Researcher: The target is a histidine phosphatase family protein from Calditrichota, possibly just one domain of it, and the binder is a 63-residue minibinder.

Target sequence: MKTLYIMRHGKSSWEAGAQNDFDRPLNTRGKRDVLRMAKALHDRNARPDIIITSPAVRALTTARLLCASVQFPMCHIKTLDILYMAPAHTLLSLINSYNDHWNEVIQVGHNPGLTQLVNYFLNDRLDNLPTAAVMALRANVDSWQAFTSGTVHEVFYLYPKGLPEL

Starting binder: SQFRKIIKEAFAYADKNPNPDEETARKFLVDLLEKHGISKEEFKKHPEKYAGFIVILKEILIK

Co-folded model of the target and the binder:
Amino acid sequence: MKTLYIMRHGKSSWEAGAQNDFDRPLNTRGKRDVLRMAKALHDRNARPDIIITSPAVRALTTARLLCASVQFPMCHIKTLDILYMAPAHTLLSLINSYNDHWNEVIQVGHNPGLTQLVNYFLNDRLDNLPTAAVMALRANVDSWQAFTSGTVHEVFYLYPKGLPEL
Amino acid sequence: SQFRKIIKEAFAYADKNPNPDEETARKFLVDLLEKHGISKEEFKKHPEKYAGFIVILKEILIK
Repeated sequence: MKTLYIMRHGKSSWEAGAQNDFDRPLNTRGKRDVLRMAKALHDRNARPDIIITSPAVRALTTARLLCASVQFPMCHIKTLDILYMAPAHTLLSLINSYNDHWNEVIQVGHNPGLTQLVNYFLNDRLDNLPTAAVMALRANVDSWQAFTSGTVHEVFYLYPKGLPEL
Repeated sequence: SQFRKIIKEAFAYADKNPNPDEETARKFLVDLLEKHGISKEEFKKHPEKYAGFIVILKEILIK
């Protein structure tokens, strides 16, 4: 059984002195929202084998906050340059190439590619994946090669505004 | 939980101090932990218990 958590990075800002898009950091609201999402994922029994992320500062910080949470004690982060602003077809090809020893993966990335990827799997389910939101997808398969629109179903959809205040 | 309370206090500080001097922010972090009974000695005895928590607090307070 394979479970993929598609996550958009937390809210970011140009105000922290970033000179380019790659270096834009999370703002304080974005950090708070990611920690709220980490708790919500843990409460739903998420136990990721790995977090795969874009190397952009906002995505990598999102992954680091998730991994440092006491709710995810044994998790690894891998950055892949190809994830930076990747289109949906690239994201799908990557997912189908994941190591079959991984059963649960969090993938942190960017719109519009992530929204398009969710809509590929779930037939136009979303208008927009919000910052820090997570779409949890599952397939009863033994290989990521078989993780397709024909095998995948939605387990849950979480976003900061839909969570109780902390 | 104690950790949740400490994180809320860290965010309250960050909301009031959007561009803190790094030395001041590090001092606040140490004082916050000691206020809640997490001394430097306690951290040294159990580094893995607090390591993830310290990463989170540094990300909130120091960038």

Where does the binder sit?

Modeller: On a helical surface where target L35, L65 and A68 lie among polar and basic residues, including T28, K31, R32 and T61. From the binder's first helix, F11 rests against T28, K31, R32 and L35, D15 forms a salt bridge with R32, and R4 lies against the similarly charged K39. From its fourth helix, V55 meets A68, I56 meets L35 and A68, and E59 lies along K31, T61 and L65. Every structure and binding change here is a computational prediction, not an experimental observation.

Researcher: What happens to affinity for the target when E48K is introduced into the binder?

Modeller: Predicted affinity rises, and this variant becomes the baseline. The substitution reverses a charge in the fourth helix, but neither side chain has a lasting contact with the target, so the contacts don't explain the gain.

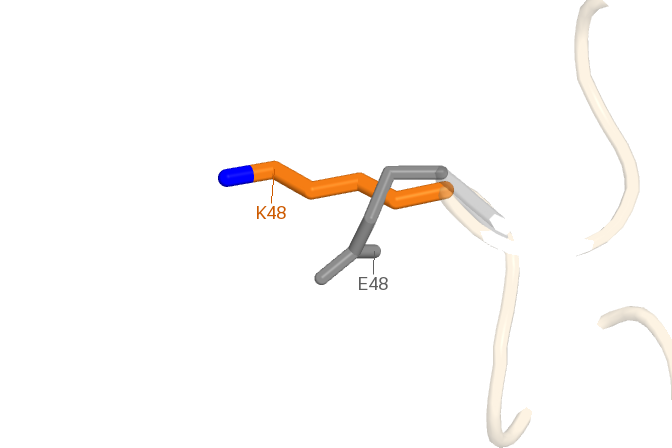
E48K with no target residue near enough to draw, in close-ups that show old side chains in gray, new ones in orange and target residues in blue. These views use one predicted model apiece and draw its polar contacts as dashes; the text follows the consensus of the predictions, so the two can differ.

Researcher: Will E59P let the binder engage the target more strongly?

Modeller: No, much less strongly in the prediction, and the baseline stays. Binder E59 has a backbone hydrogen bond with target K31 and leans on L65, whereas the variant has no reliable bound arrangement. Proline lacks an amide hydrogen and probably distorts this helix, besides removing an acid from beside a lysine.

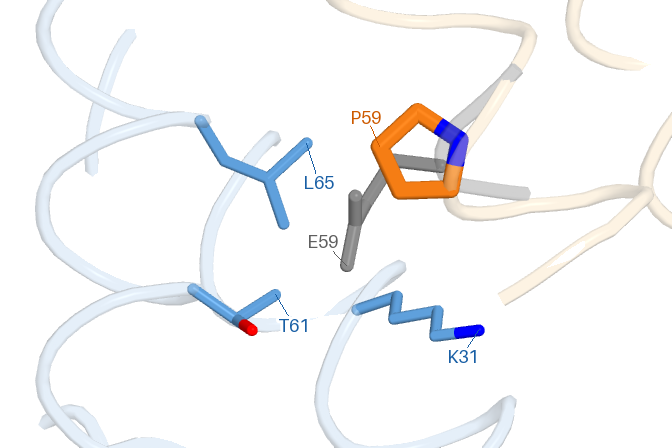
E59P laid onto the earlier design's pose, with target K31, T61 and L65.

Researcher: How would F11I change the binder's engagement with the target?

Modeller: It sharply weakens predicted engagement, so F11 stays. The phenylalanine ring covers target T28, K31, R32 and L35, and with isoleucine the binder cannot be placed with confidence. Both are hydrophobic, so shape is the likely issue: isoleucine is shorter, branches next to the backbone and has no flat face.

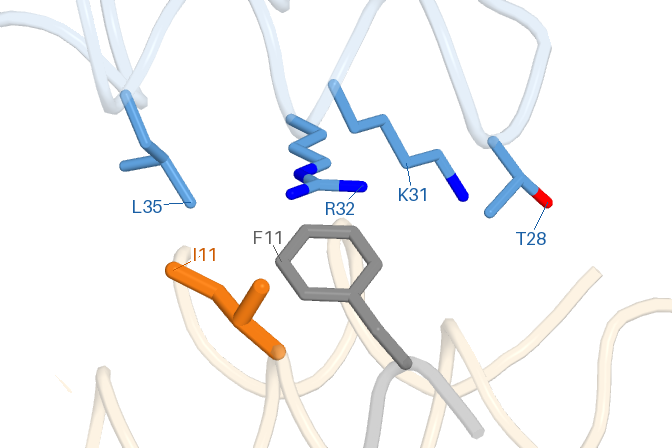
F11I with target T28, K31, R32 and L35.

Researcher: What does I56R do to affinity?

Modeller: Computed affinity falls steeply, and I56 is retained. It nestles against target L35, A68 and S69, while the arginine variant has no convincing docked position. A long, charged side chain presumably fits poorly on this largely nonpolar patch.

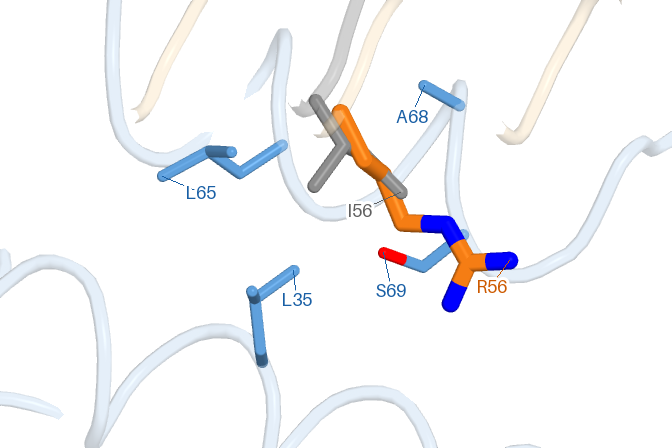
I56R with target L35, L65, A68 and S69.

Researcher: Will N19A make the binder hold on more strongly?

Modeller: No, it is predicted to bind less strongly and is dropped. This binder loop position makes no persistent target contact with either side chain. Binder K63 even gains a backbone hydrogen bond to target K31, so the contacts leave the loss unexplained.

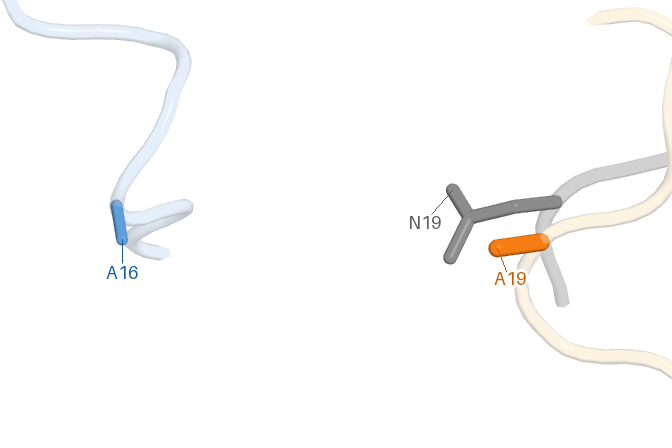
N19A with target A16.

Researcher: How would V55F alter engagement?

Modeller: It strengthens modelled engagement and joins E48K in the baseline. Valine touches target A68, whereas phenylalanine reaches R64 and L65. The larger ring probably gains by covering the leucine and the hydrocarbon stem of the arginine, which can serve as a packing surface despite its charged tip.

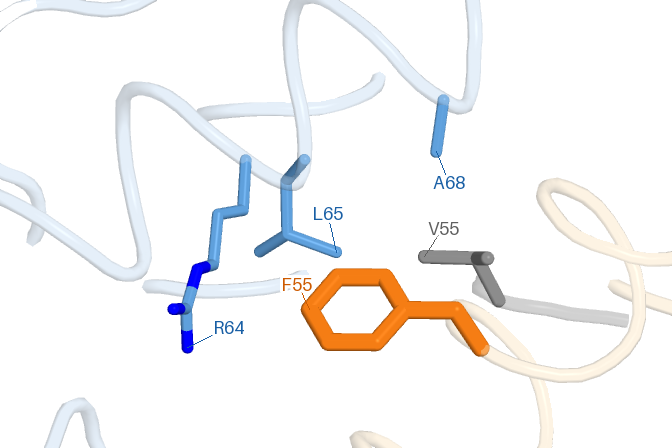
V55F with target R64, L65 and A68.

Researcher: What happens to affinity with R4D/F55Y/K63N?

Modeller: Predicted affinity rises, and all three substitutions enter the baseline. Binder Y55 keeps the ring's contacts with target R64 and L65 and adds A68. R4 only grazes target L166 by now, and D4 has no regular partner. N63, at the binder's end, keeps the backbone hydrogen bond to K31. Broader packing or less positive charge near a basic surface could help, but the credit can't be assigned to any one substitution.

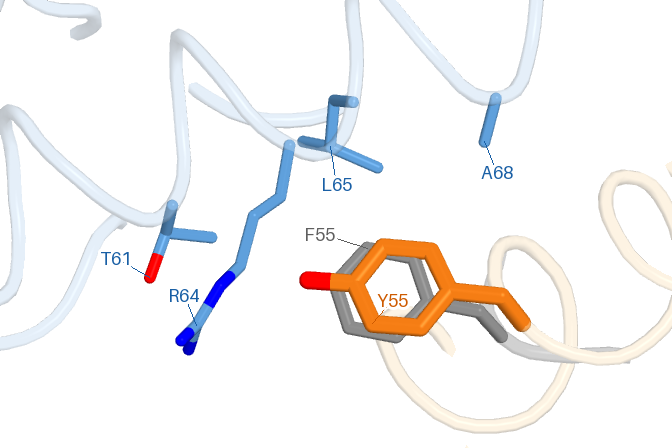
F55Y with target T61, R64, L65 and A68.

Researcher: Will A12D let the binder engage more strongly?

Modeller: No, about as strongly in the prediction, so the baseline is unchanged. Neither alanine nor aspartate at this first-helix position holds a target contact. Adding negative charge near a basic site appears insufficient by itself.

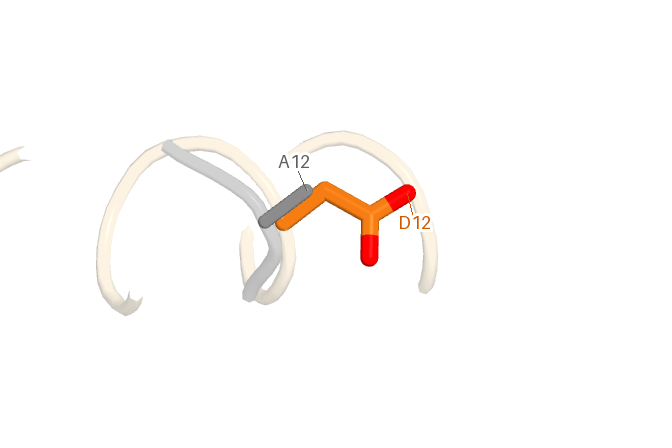
A12D with no target residue near enough to draw.

Researcher: How would F11Y/A14V/E59D change engagement?

Modeller: It greatly weakens predicted engagement and is set aside, with no dependable complex emerging. In the baseline, binder F11 covers its usual patch, A14 brushes target T28, and E59 lies along K31, T61 and L65, with both a backbone hydrogen bond and a salt bridge to K31. The added hydroxyl, the bulkier valine or the shorter acid could each be responsible.

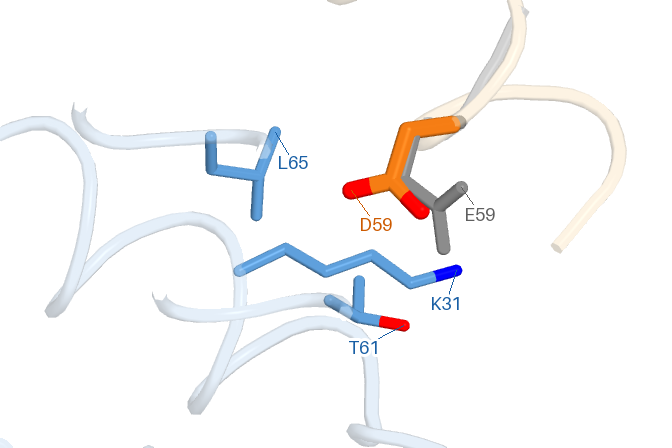
E59D laid onto the earlier design's pose, with target K31, T61 and L65.

Researcher: What happens to affinity when F3R is introduced?

Modeller: Computed affinity holds steady, and F3 stays. Neither residue at this spot early in the first helix keeps in contact with the target. Binder Y55 loses its contact with target A68, at no evident cost.

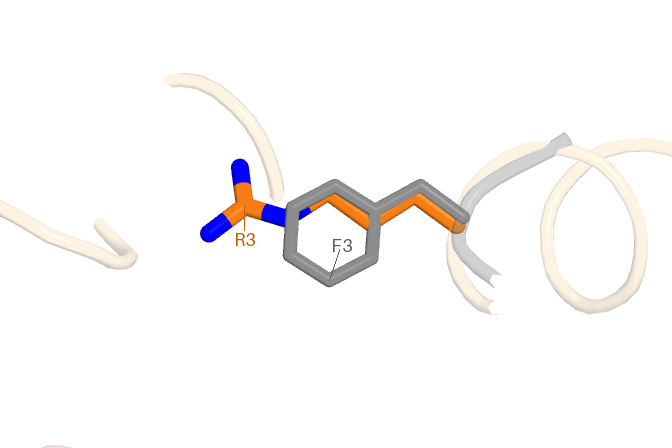
F3R with no target residue near enough to draw.

Researcher: Will N63Y give stronger binding?

Modeller: No, predicted binding is about as strong, and N63 remains. Tyrosine keeps the backbone hydrogen bond to target K31, as lysine and asparagine do, suggesting that this bond needs no particular side chain. The ring finds no new partner, and binder Y55 again slips away from A68.

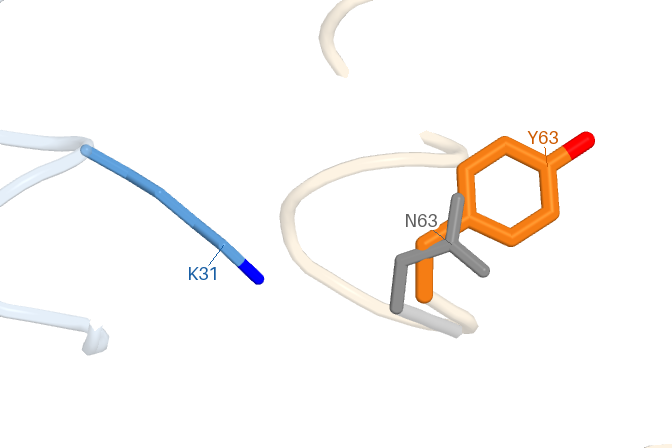
N63Y with target K31.

Researcher: How would I7P/Y55H/I56Y affect engagement?

Modeller: It weakens modelled engagement severely and is not kept. Binder I7 only skims target L35, but Y55 covers R64, L65 and A68, and I56 sits on L35 and A68. The variant has no trustworthy placement. Proline may disrupt the first helix, histidine offers a smaller, more polar ring, and tyrosine may crowd position 56, but these effects can't be separated.

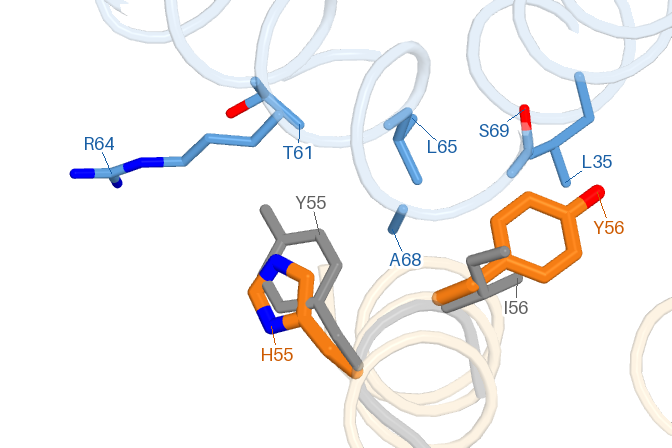
I56Y and Y55H laid onto the earlier design's pose, with target L35, T61, R64, L65, A68 and S69.

Researcher: What does F11L/A12D/K40Q do to affinity?

Modeller: Predicted affinity holds steady, so the baseline stands. Binder L11 keeps only R32 from the phenylalanine's patch, and Y55 loses target L65. However, D12 now forms a salt bridge with R32, which it doesn't when introduced alone. Position 40, in the third helix, has no stable contact before or after. The new bridge may offset the lost packing, so this doesn't show that leucine alone can replace phenylalanine.

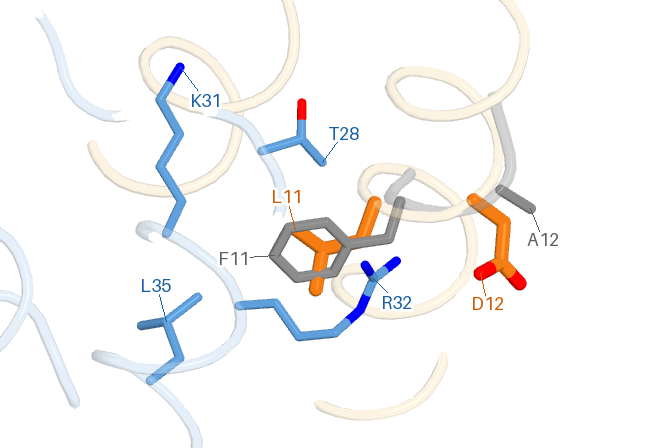
F11L and A12D with target T28, K31, R32 and L35.

Researcher: Will F11Q/Y55W/I56Y let the binder engage more strongly?

Modeller: No, far less strongly by the prediction, and it is discarded. The baseline residues together cover the target from T28 and L35 across to R64 and A68, and the variant yields no credible complex. Glutamine puts a polar group in place of a ring, while tryptophan and tyrosine add bulk side by side. Any of these might spoil the fit.

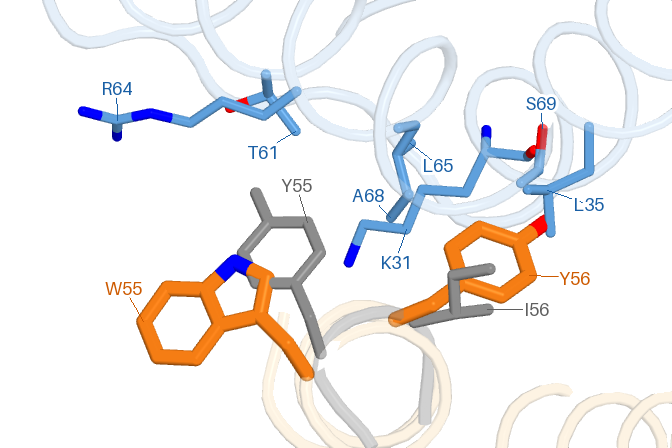
I56Y and Y55W laid onto the earlier design's pose, with target K31, L35, T61, R64, L65, A68 and S69.

Researcher: How would F53L change engagement?

Modeller: It strengthens predicted engagement and is carried into the baseline. Neither side chain at this fourth-helix position has a sustained target contact. Leucine might help the helix settle against the rest of the binder, but the contacts themselves offer no explanation.

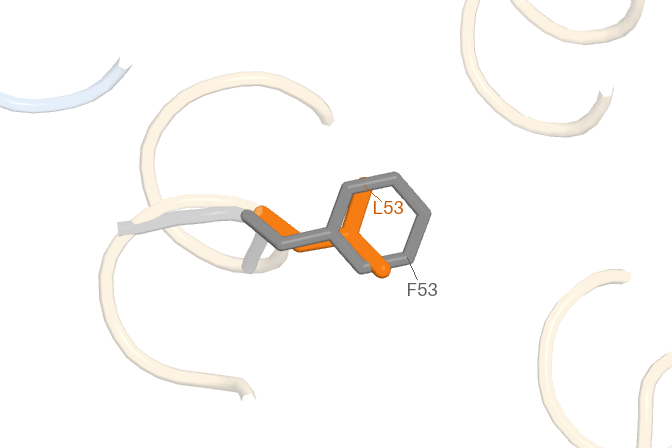
F53L with no target residue near enough to draw.

Researcher: What happens to affinity with F11V?

Modeller: Computed affinity falls a long way, so F11 stays. Valine keeps target R32 but loses T28, K31 and L35, and the salt bridge from binder D15 to R32 also disappears. Like isoleucine, valine is branched next to the backbone and seems unable to span this patch. The ring may also help hold R32 in place for D15.

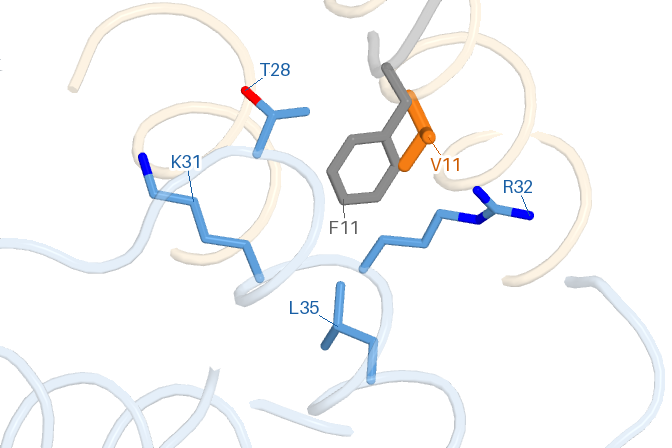
F11V with target T28, K31, R32 and L35.

Researcher: Will N63D make engagement stronger?

Modeller: No, the prediction is for weaker engagement, and N63 is kept. In this baseline the asparagine only grazes target K31, and aspartate does the same. An acid beside a lysine looks attractive, but no salt bridge forms, and the contacts don't account for the decline.

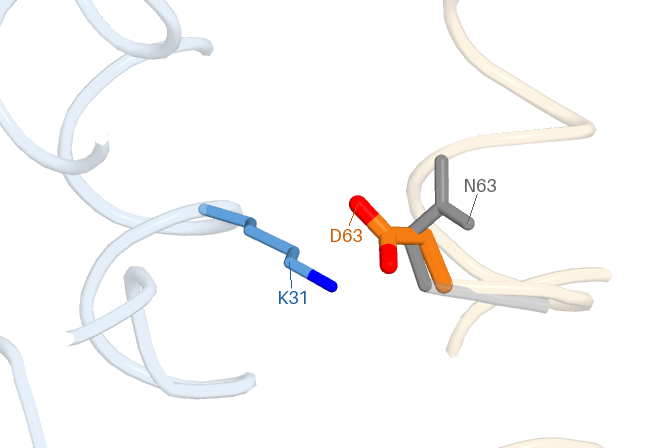
N63D with target K31.

Researcher: How would D15Q change the binder's engagement?

Modeller: It weakens modelled engagement, so D15 remains. Aspartate pairs with target R32, whereas neutral glutamine holds no target contact. Losing that salt bridge is the likely cause.

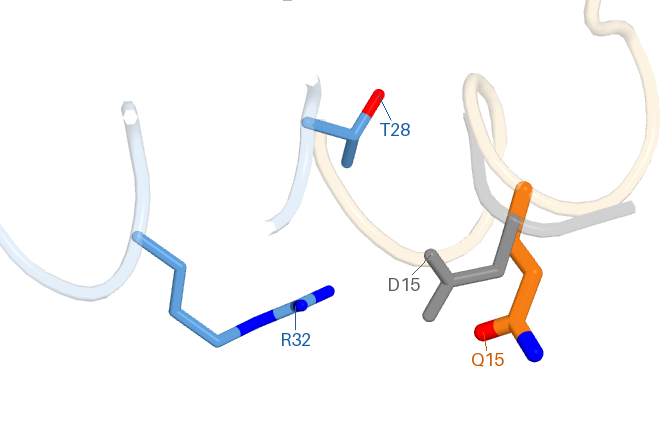
D15Q with target T28 and R32.

Researcher: What happens to affinity when Y55D is introduced?

Modeller: Predicted affinity falls, and Y55 stays. The tyrosine lies across target R64, L65 and A68, while aspartate merely brushes A68 and forms no salt bridge with R64. Together with the gain from valine to phenylalanine, this suggests that the position rewards a broad packing surface.

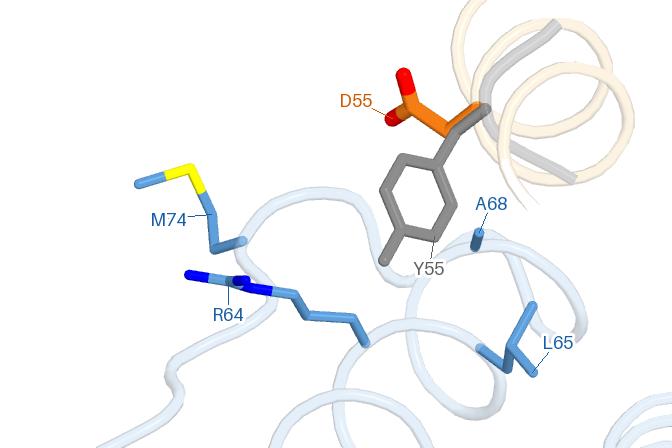
Y55D with target R64, L65, A68 and M74.

Researcher: Which design comes out best overall?

Modeller: The baseline carrying R4D/E48K/F53L/V55Y/K63N. It is predicted to bind far better than the starting binder, with a confidently modelled interface.

Final binder: SQFDKIIKEAFAYADKNPNPDEETARKFLVDLLEKHGISKEEFKKHPKKYAGLIYILKEILIN

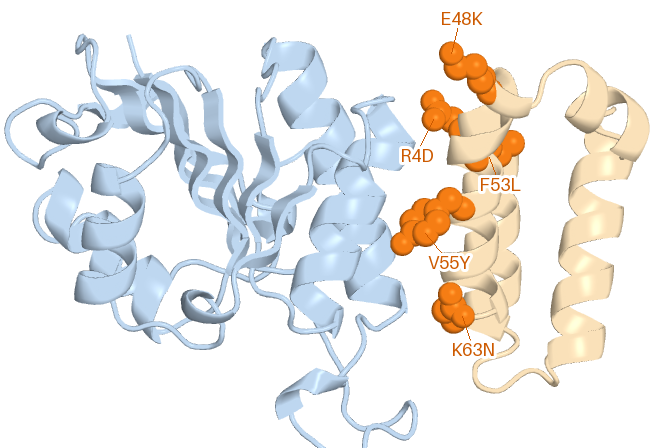
The whole final complex, with the target in pale blue, the binder in pale orange and side chains that differ from the start as orange spheres.

Researcher: So what does this target want from a binder?

Modeller: The predictions favor nonpolar packing flanked by well-placed acids. On the binder's first helix, they favor phenylalanine at 11, spanning target T28, K31, R32 and L35, and aspartate at 15 to pair with R32. On the fourth helix, they favor tyrosine or phenylalanine at 55 over R64 and L65, isoleucine at 56 against L35, A68 and S69, and glutamate at 59, which pairs with K31 and lies along T61 and L65. Binder K48 and L53 also help, for reasons the contacts don't reveal.

The predictions argue against isoleucine or valine at 11, glutamine at 15, aspartate at 55, arginine at 56 and proline at 59, as well as N19A and N63D. Although the site is basic, extra acids are not automatically rewarded: they appear most useful where they can reach a partner without giving up packing.